# Nanobody variants against holo-[acyl-carrier-protein] synthase

The target is bacterial holo-[acyl-carrier-protein] synthase: MNNYPKIIGIGIDIIEVTRIASSCQKWVDRFEQRIYTQKERNYCGEPPLRYQRLAARFAAKEATFKALGTGLINGMQWTDIEVLPDELGKPIITLLNETKRYAETIGVSEQMITLSHTNDYAVANVILFGYPSTIKT

The starting nanobody, numbered sequentially like the target and not by an antibody scheme, is: QGQLVESGGGLVQPGGSLRLSCADAGSNFADSYMAWYRQAPGKERELVARITNIGRINYADFVKGRFTISRDNAKSTLYLQMNSLKPEDTAMYYCARDELRGAEMTEYWGQGTRVTVSA

Computed backbone of the complex, before any changes:
Amino acid sequence: MNNYPKIIGIGIDIIEVTRIASSCQKWVDRFEQRIYTQKERNYCGEPPLRYQRLAARFAAKEATFKALGTGLINGMQWTDIEVLPDELGKPIITLLNETKRYAETIGVSEQMITLSHTNDYAVANVILFGYPSTIKT
Amino acid sequence: QGQLVESGGGLVQPGGSLRLSCADAGSNFADSYMAWYRQAPGKERELVARITNIGRINYADFVKGRFTISRDNAKSTLYLQMNSLKPEDTAMYYCARDELRGAEMTEYWGQGTRVTVSA
């Protein structure tokens, strides 16, 4: 009998690029450092494309929290979710720290992401896979 | 939303110590970034120390070694232990909570507590 991983959660989010641009400009380092890892900030580069890339990653992080079903709870941070391209340019999502620990407790073993955007909007879809656990407390 | 209330300020001689507290009645203290700022008369408000929800800490350059920021999530309270106080530390000290909702960041401030360092 084959035991295949199941979908544990799915999330989608869409955001206006101008909302991200405005917050980055208003709060400079404080907004970006709270939301994005240094590697993500480095990858996103310089304006004008920077804000589309940051918006897509913001949507990805929101979609991840929706797929987990928790929102941002105790100990989790936006920087626990890192979205960077692989060597072929495909977006790869990595869970870190307390968000990774929580995902593991509910049986998540893999995560997949897709991103899309226009000039005005960015959207992300996240699917979490694994073996749902029944945690008795 | 809950209010931030600072306490523990007062008059102290150079070299003395004070412990500031900030009680947060808000329901999301444990998930918030917390900070202490200060403002001396005629100067701009400046960061003293910041602590993330997971306990990572940043100090302003003028503070390292003398002040220690900490938080007690069970009591929803932020602390600043100030040692080796100098006259230039005289200021109003403010507690701040940085809350992020969606793509919007909002700062909440307390009323401040006065610290005076003089002979």

All structures and outcomes described here are computed predictions, and none has been measured in an experiment.

## CDR2 and CDR3 against the target's loop and helices

Step 1 makes the change p.Ile54Val in CDR2, and the predicted effect is neutral. The binder's Ile54 rests against Gly75 and Gln77 in a target loop, and valine, one carbon smaller, reaches the same residues. The extra carbon seems to contribute little here. The starting sequence remains the template, meaning the best design so far, on which the next step is built.

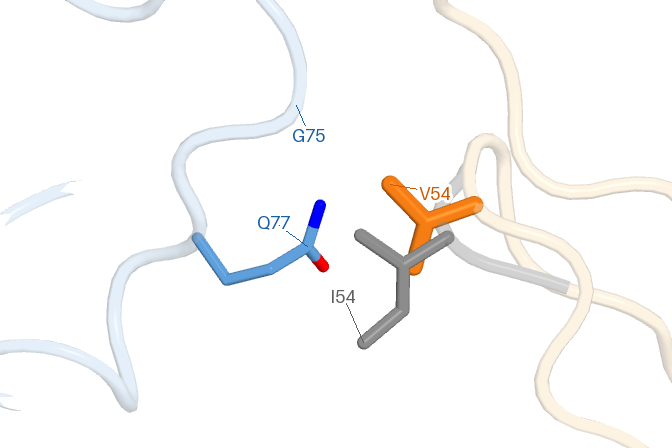
The change p.Ile54Val beside target Gly75 and Gln77, with the old side chain in gray, the new one in orange and the target's residues in blue. Here and below, any dashes link polar atoms that lie close in one sampled model; the description keeps to bonds found in a majority of the models.

Step 2 combines p.Ile54Thr + p.Ala103Thr and gives a poorer predicted binder. In the template, Ala103 of CDR3 lies against target Phe58 and has a backbone hydrogen bond to target Ser23, while Ile54 covers the target loop. The variant cannot be placed reliably on the target, so there are no new contacts to compare. Threonine brings a hydroxyl to both formerly nonpolar positions and adds branching at 103. Either change could be responsible, and neither is kept.

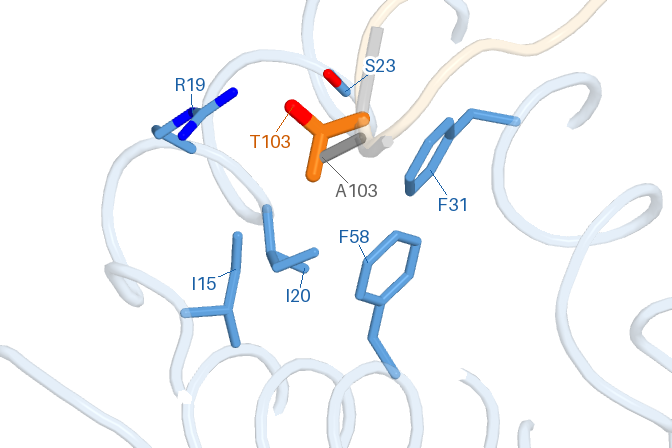
The change p.Ala103Thr among target Ile15, Arg19, Ile20, Ser23, Phe31 and Phe58.

In step 3, p.Glu99Asp in CDR3 leaves predicted binding about where it was. The binder's Glu99 only grazes target Arg34, and the shorter aspartate does the same. An acid near an arginine may look like an opportunity for a salt bridge, but neither side chain forms one in these models. The template keeps its glutamate.

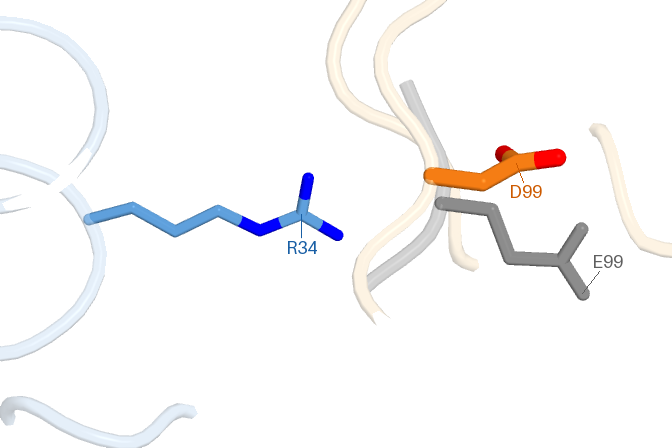
The change p.Glu99Asp next to target Arg34.

Step 4 pairs a CDR1 change with one in CDR3, p.Asp31Ile + p.Met105Trp, and the predicted effect is again neutral. The binder's Asp31 skims target Arg34 and Asn74, whereas isoleucine settles against the target's nonpolar Leu72 and Ile73. At binder position 105, methionine lies on target Trp27 and Arg30, and tryptophan extends that footprint to Phe31 and Arg34.

Meanwhile, the binder's Tyr33 and Asn53 lose their hydrogen bonds to target Gln77, and its Asp98 loses a backbone hydrogen bond to target Arg34. The added packing and the lost polar contacts may roughly cancel, although the two changes cannot be judged separately. The template stays as it is.

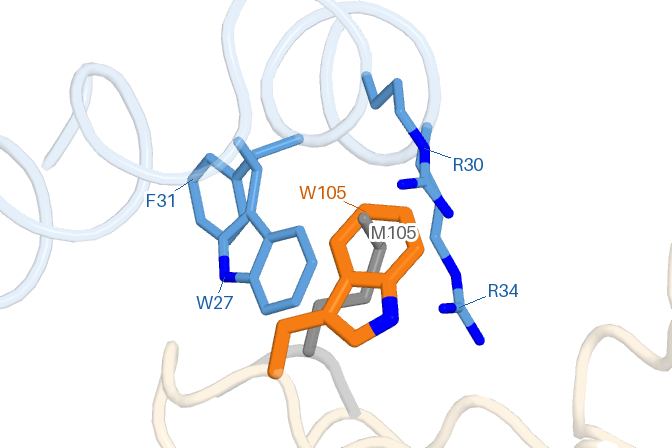
The change p.Met105Trp with target Trp27, Arg30, Phe31 and Arg34.

## CDR3 and the pocket around target Phe58

Step 5 introduces p.Ala103Pro, and the result is a better predicted binder. Alanine in this CDR3 position packs only against target Phe58. Proline keeps that contact and the backbone hydrogen bond to target Ser23, and it also reaches Ile15 on a target strand and Arg19, Ile20 and Phe31 in the target's helices. The binder's Leu100 gives up its contact with target Ile35.

The likely explanation is that the compact ring fits a largely hydrophobic pocket that alanine leaves partly empty. Proline also restricts its own backbone, which may hold CDR3 near its bound shape. Pro103 enters the template.

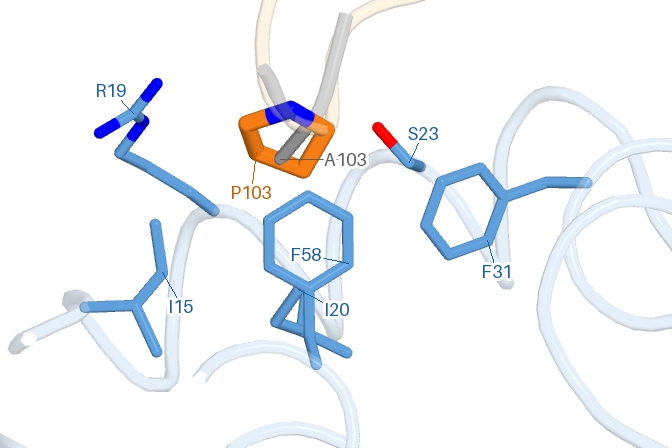
The change p.Ala103Pro surrounded by target Ile15, Arg19, Ile20, Ser23, Phe31 and Phe58.

Step 6 stays at this position with p.Pro103Ile, and the predicted effect is strongly negative. Isoleucine preserves the hydrogen bond to target Ser23 and most of proline's packing, missing only target Ile20. The binder's Leu100 regains target Ile35, but its Glu104 loses a salt bridge to target Arg19. Hydrophobicity alone is apparently insufficient: a larger, branched side chain without proline's backbone constraint may seat the loop differently. The template retains proline.

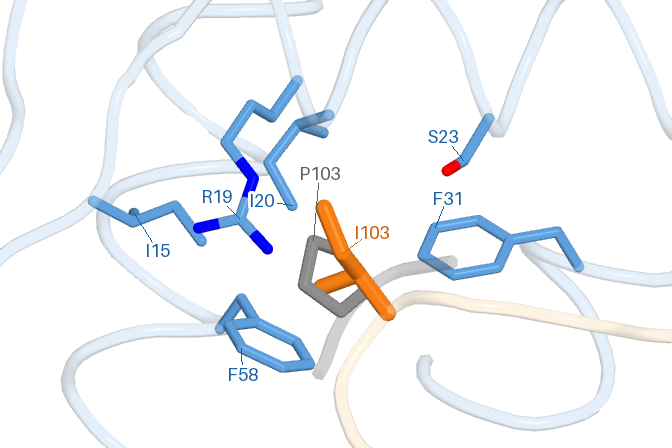
The change p.Pro103Ile, shown with target Ile15, Arg19, Ile20, Ser23, Phe31 and Phe58.

## CDR1 and CDR2 near target Arg34 and Leu72

Step 7 alters CDR1 with p.Asp31Ile + p.Tyr33Glu, and the predicted effect is positive. Binder position 31 trades a marginal contact with target Arg34 for packing against target Leu72. At binder position 33, glutamate lies along Arg34 as tyrosine did, but it forms no salt bridge and lacks tyrosine's hydrogen bond to target Gln77.

Placing an aliphatic side chain against a leucine is a plausible source of the gain. Still, Ile31 comes with a second change here, as it did in the neutral step 4, so it cannot be given the credit alone. Both changes are carried forward.

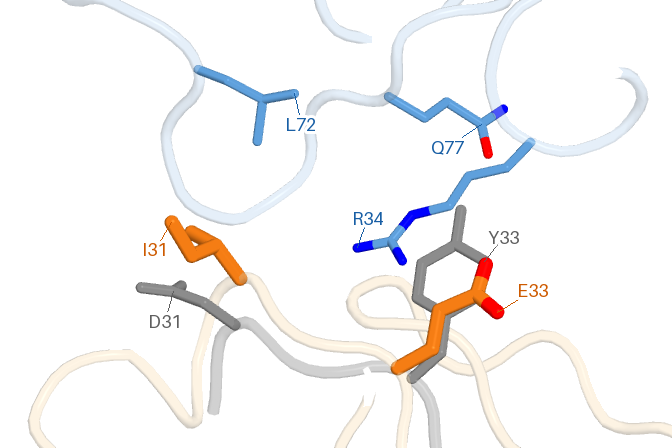
The changes p.Asp31Ile + p.Tyr33Glu with target Arg34, Leu72 and Gln77.

With p.Glu33Tyr + p.Ile54Val, step 8 yields a better predicted binder. The restored Tyr33 lies against target Arg34, though its earlier hydrogen bond to target Gln77 does not return. In CDR2, the template's Ile54 now contacts only Gln77, while valine meets target Gly75 as well.

An aromatic ring offers an arginine a broad surface to lie on, which could favor tyrosine. Valine made no difference in step 1, but it may fit the loop better in this altered background. The step does not distinguish these possibilities, and the template takes both Tyr33 and Val54.

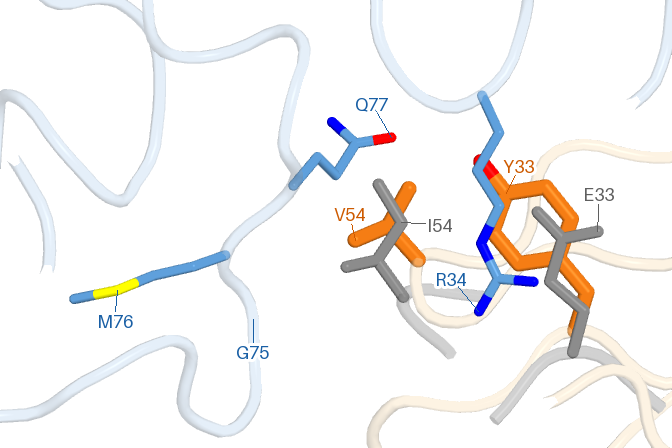
The changes p.Glu33Tyr + p.Ile54Val beside target Arg34, Gly75, Met76 and Gln77.

Step 9 is the single CDR1 change p.Ser32Asn, and its predicted effect is positive. Both serine and asparagine merely brush target Arg34, so the residue's own contacts do not explain the result. The differences appear elsewhere: the binder's Ala30 now rests on target Asn74, and its Met105 gains a backbone hydrogen bond to target Trp27. Asparagine may act indirectly, by adjusting the shape of CDR1 or the way the nanobody sits. Asn32 joins the template.

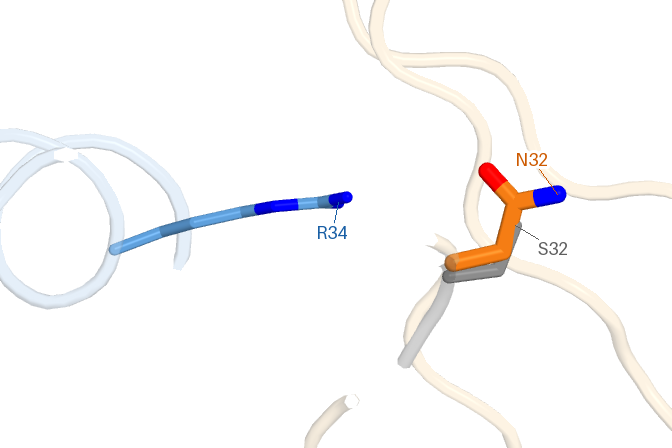
The change p.Ser32Asn near target Arg34.

## CDR1 and CDR3 along the arginine-rich helices

Step 10 tries p.Tyr33Asp + p.Pro103Ser and produces a much poorer predicted binder. Aspartate at binder position 33 stays against target Arg34 and forms a salt bridge with it. Serine at 103 keeps the backbone hydrogen bond to target Ser23 and the contact with Phe58, but no longer reaches the target's Ile15, Arg19, Ile20 or Phe31. The salt bridge from binder Glu104 to target Arg19 also disappears.

A small polar residue in the hydrophobic pocket is a likely cost, and removing the tyrosine ring may be another. Whatever the new salt bridge contributes, it does not rescue the pair, and the template is unchanged.

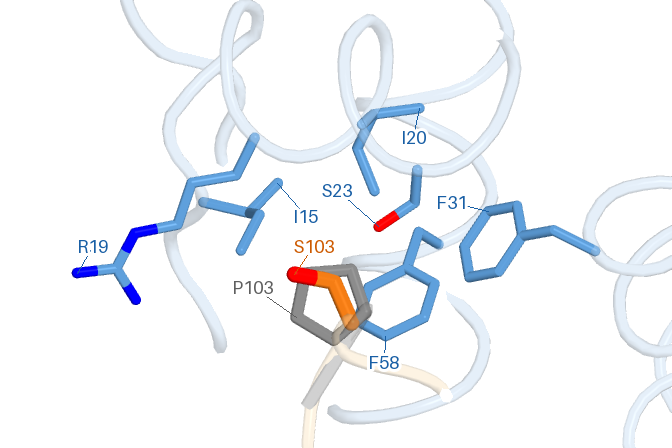
The change p.Pro103Ser among target Ile15, Arg19, Ile20, Ser23, Phe31 and Phe58.

For step 11, p.Asn32Ser + p.Glu107Asp, the predicted effect is large and negative. The binder's Ser32 makes no consistent contact with the target. In CDR3, Asp107 maintains glutamate's salt bridge to target Arg30 and also touches target Trp27. Elsewhere, binder Asp98 gains a salt bridge to target Arg34, while binder Met105 loses its backbone hydrogen bond to Trp27.

These contacts hardly account for so large a drop. Returning to Ser32 undoes the gain of step 9, and the shorter acid may add to the loss by pulling on CDR3 to reach the arginine. Neither change is adopted.

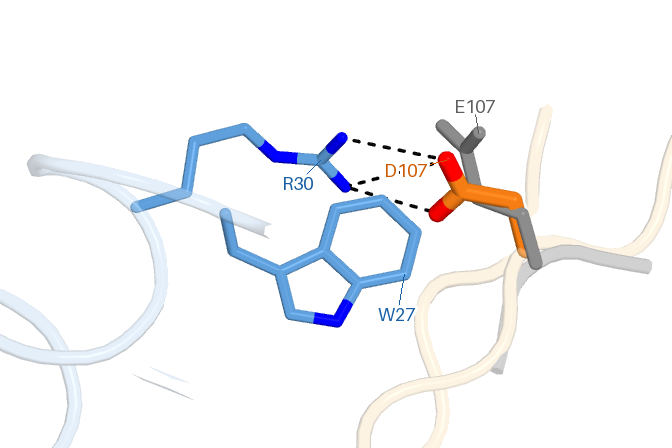
The change p.Glu107Asp alongside target Trp27 and Arg30.

Step 12 makes two CDR3 changes, p.Gly102Ser + p.Glu107Ser, and the variant is a far poorer predicted binder. In the template, Gly102 sits just within reach of target Arg19, Phe58 and Glu62, and Glu107 pairs with target Arg30. No dependable bound arrangement emerges for the variant, so any explanation is tentative. Serine at 107 removes the charge needed for the salt bridge, while serine at 102 could crowd the pocket's edge or resist a backbone turn that glycine allows. The template keeps both original residues.

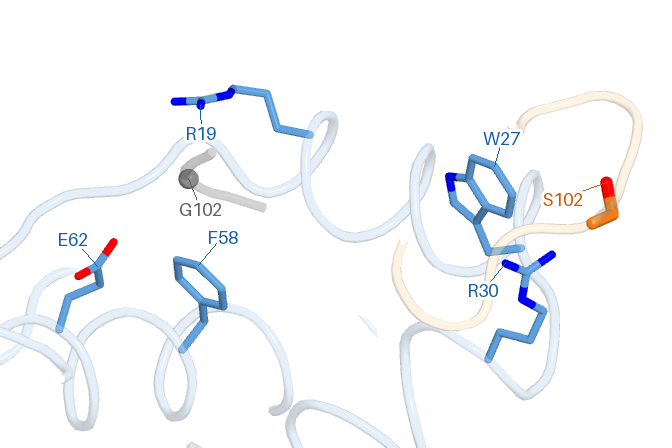
The change p.Gly102Ser, with the variant laid onto the template's pose, near target Arg19, Trp27, Arg30, Phe58 and Glu62.

Step 13 applies p.Leu100His + p.Glu107Tyr, also in CDR3, with a strongly negative predicted effect. The template's Leu100 nestles against target Phe31, Arg34 and Trp78, a largely aromatic patch that should suit leucine better than the more polar histidine. Tyrosine at 107, for its part, cannot reproduce glutamate's charge pairing with target Arg30. The modelled complex is too uncertain to show what either new residue does, and the loss cannot be divided between them. Both changes are dropped.

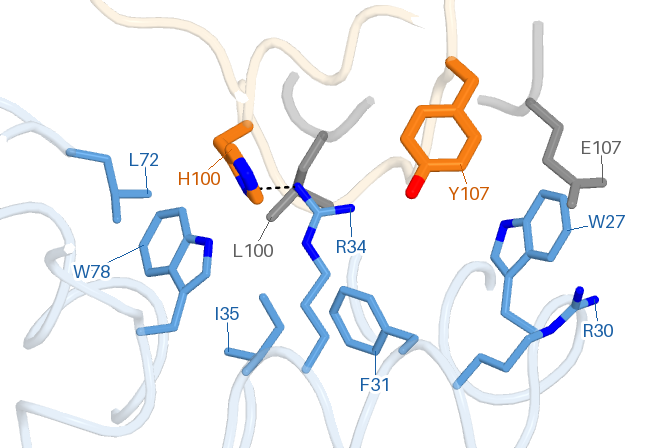
The changes p.Leu100His + p.Glu107Tyr with target Trp27, Arg30, Phe31, Arg34, Ile35, Leu72 and Trp78.

Step 14 brings p.Pro103Ile into the current template and again gives a much poorer predicted binder. This time isoleucine reaches every target residue that proline does, including Ile20, and the binder's Glu104 keeps its salt bridge. Binder Leu100 picks up target Ile35, and binder Ala30 loses target Asn74.

The contacts lost in step 6 therefore cannot be the general reason that isoleucine fares badly. Proline's ring shape or its backbone constraint fits both results better, though that remains an inference. Pro103 stays in the template.

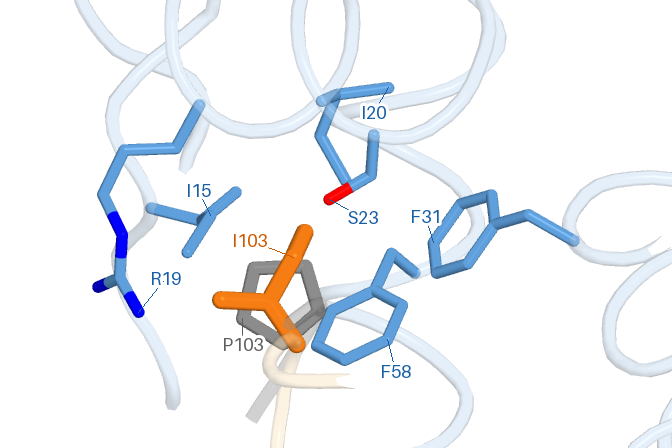
The change p.Pro103Ile beside target Ile15, Arg19, Ile20, Ser23, Phe31 and Phe58.

## Around the target's Gln77 loop and Arg34

Step 15 moves to CDR2 with p.Asn53Trp, and the predicted effect is strongly negative. The binder's Asn53 forms a hydrogen bond to the backbone of target Met76. Tryptophan gives up that bond and spreads over target Leu72, Gly75, Met76 and Gln77. At the same time, binder Ala30 loses target Asn74 and binder Ile31 loses Leu72. The bulky indole appears to take its space at the expense of CDR1, so a wider footprint for one residue need not help the interface as a whole. Asparagine is retained.

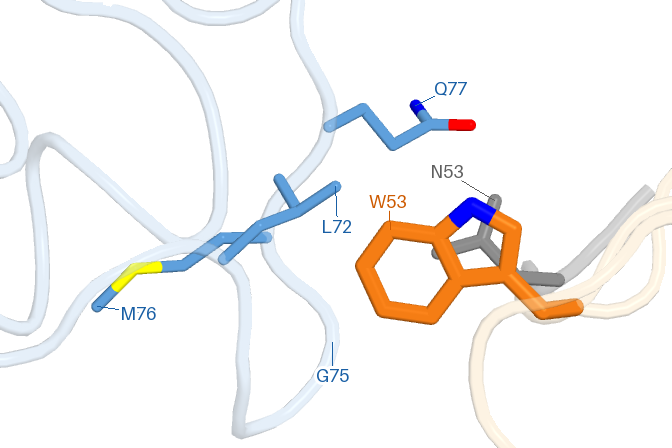
The change p.Asn53Trp against target Leu72, Gly75, Met76 and Gln77.

In step 16, p.Tyr33Ser makes a poorer predicted binder. Tyrosine in this CDR1 position lies along target Arg34, which serine scarcely reaches. Because the change is made alone, it supports the idea that position 33 needs enough side chain to cover the arginine. It does not show that only an aromatic will do, since glutamate also packed there in step 7. The template keeps Tyr33.

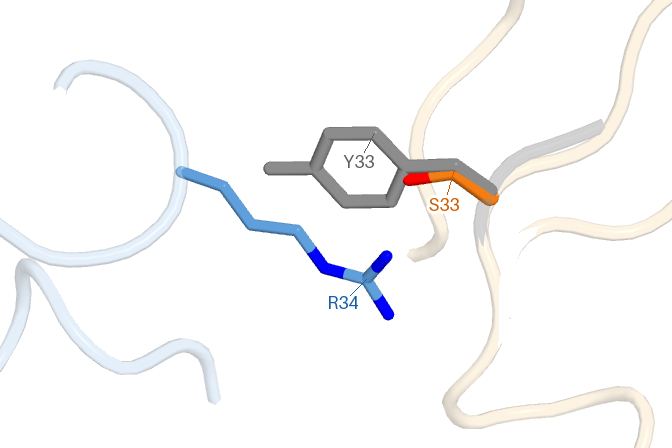
The change p.Tyr33Ser next to target Arg34.

Step 17 tests p.Arg56Lys in CDR2, and predicted binding is essentially unchanged. Arginine and lysine both make only a glancing contact with target Gln77. Exchanging one long, positive side chain for another at the rim probably alters little that the target encounters, and Arg56 remains.

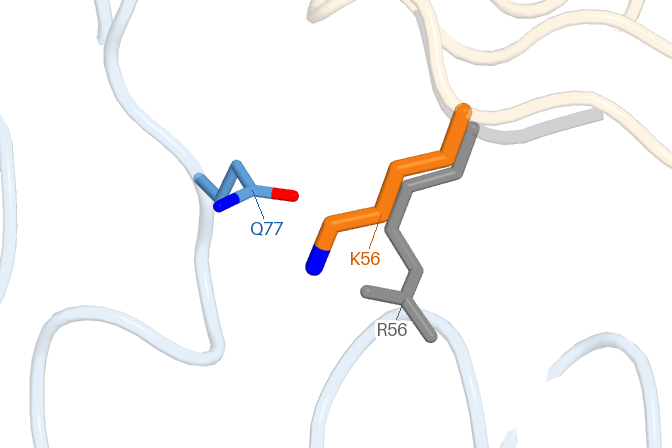
The change p.Arg56Lys near target Gln77.

## The interface as a whole

The best design is the template established in step 9. It carries p.Asp31Ile + p.Ser32Asn + p.Ile54Val + p.Ala103Pro and is a far better predicted binder than the starting nanobody, with a confidently modelled interface.

Its sequence is: QGQLVESGGGLVQPGGSLRLSCADAGSNFAINYMAWYRQAPGKERELVARITNVGRINYADFVKGRFTISRDNAKSTLYLQMNSLKPEDTAMYYCARDELRGPEMTEYWGQGTRVTVSA

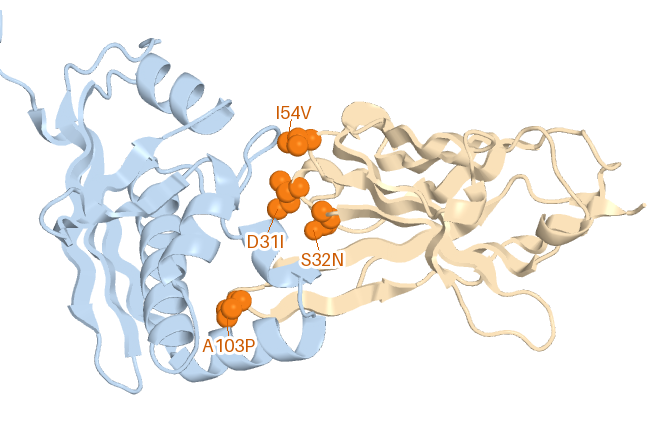
The whole final complex, with the target in pale blue, the binder in pale orange and the side chains that differ from the start as orange spheres.

The predictions favor a CDR3 that combines closely fitted nonpolar side chains with acids facing the target's arginines. The clearest preference is for proline at binder position 103, in the pocket lined by target Ile15, Ile20, Phe31 and Phe58. Nearby, the binder's Leu100 covers target Phe31 and Trp78, and its Met105 covers target Trp27. Binder Glu104 pairs with target Arg19, while binder Asp98 and Glu107 pair with target Arg30. Keeping Leu100, Gly102 and Glu107 is the safer choice, although they were only ever replaced in paired changes.

In CDR1 and CDR2, the models favor tyrosine at 33 to cover target Arg34, asparagine at 53 to bond to the target loop's backbone, and asparagine at 32 for what seems an indirect benefit. Modest aliphatic side chains at binder positions 31 and 54 suit that same loop, though their individual contributions are unresolved. The peripheral binder positions 56 and 99 tolerate the conservative changes tried.

The predictions argue against isoleucine or a return to alanine at binder position 103, tryptophan at 53 and serine at 33. Less directly, they also discourage small polar residues at 103 and shortening or removing the acid at 107. On this target, an added contact or salt bridge is not enough to improve predicted binding, and each change has to be judged by how the surrounding loops still fit.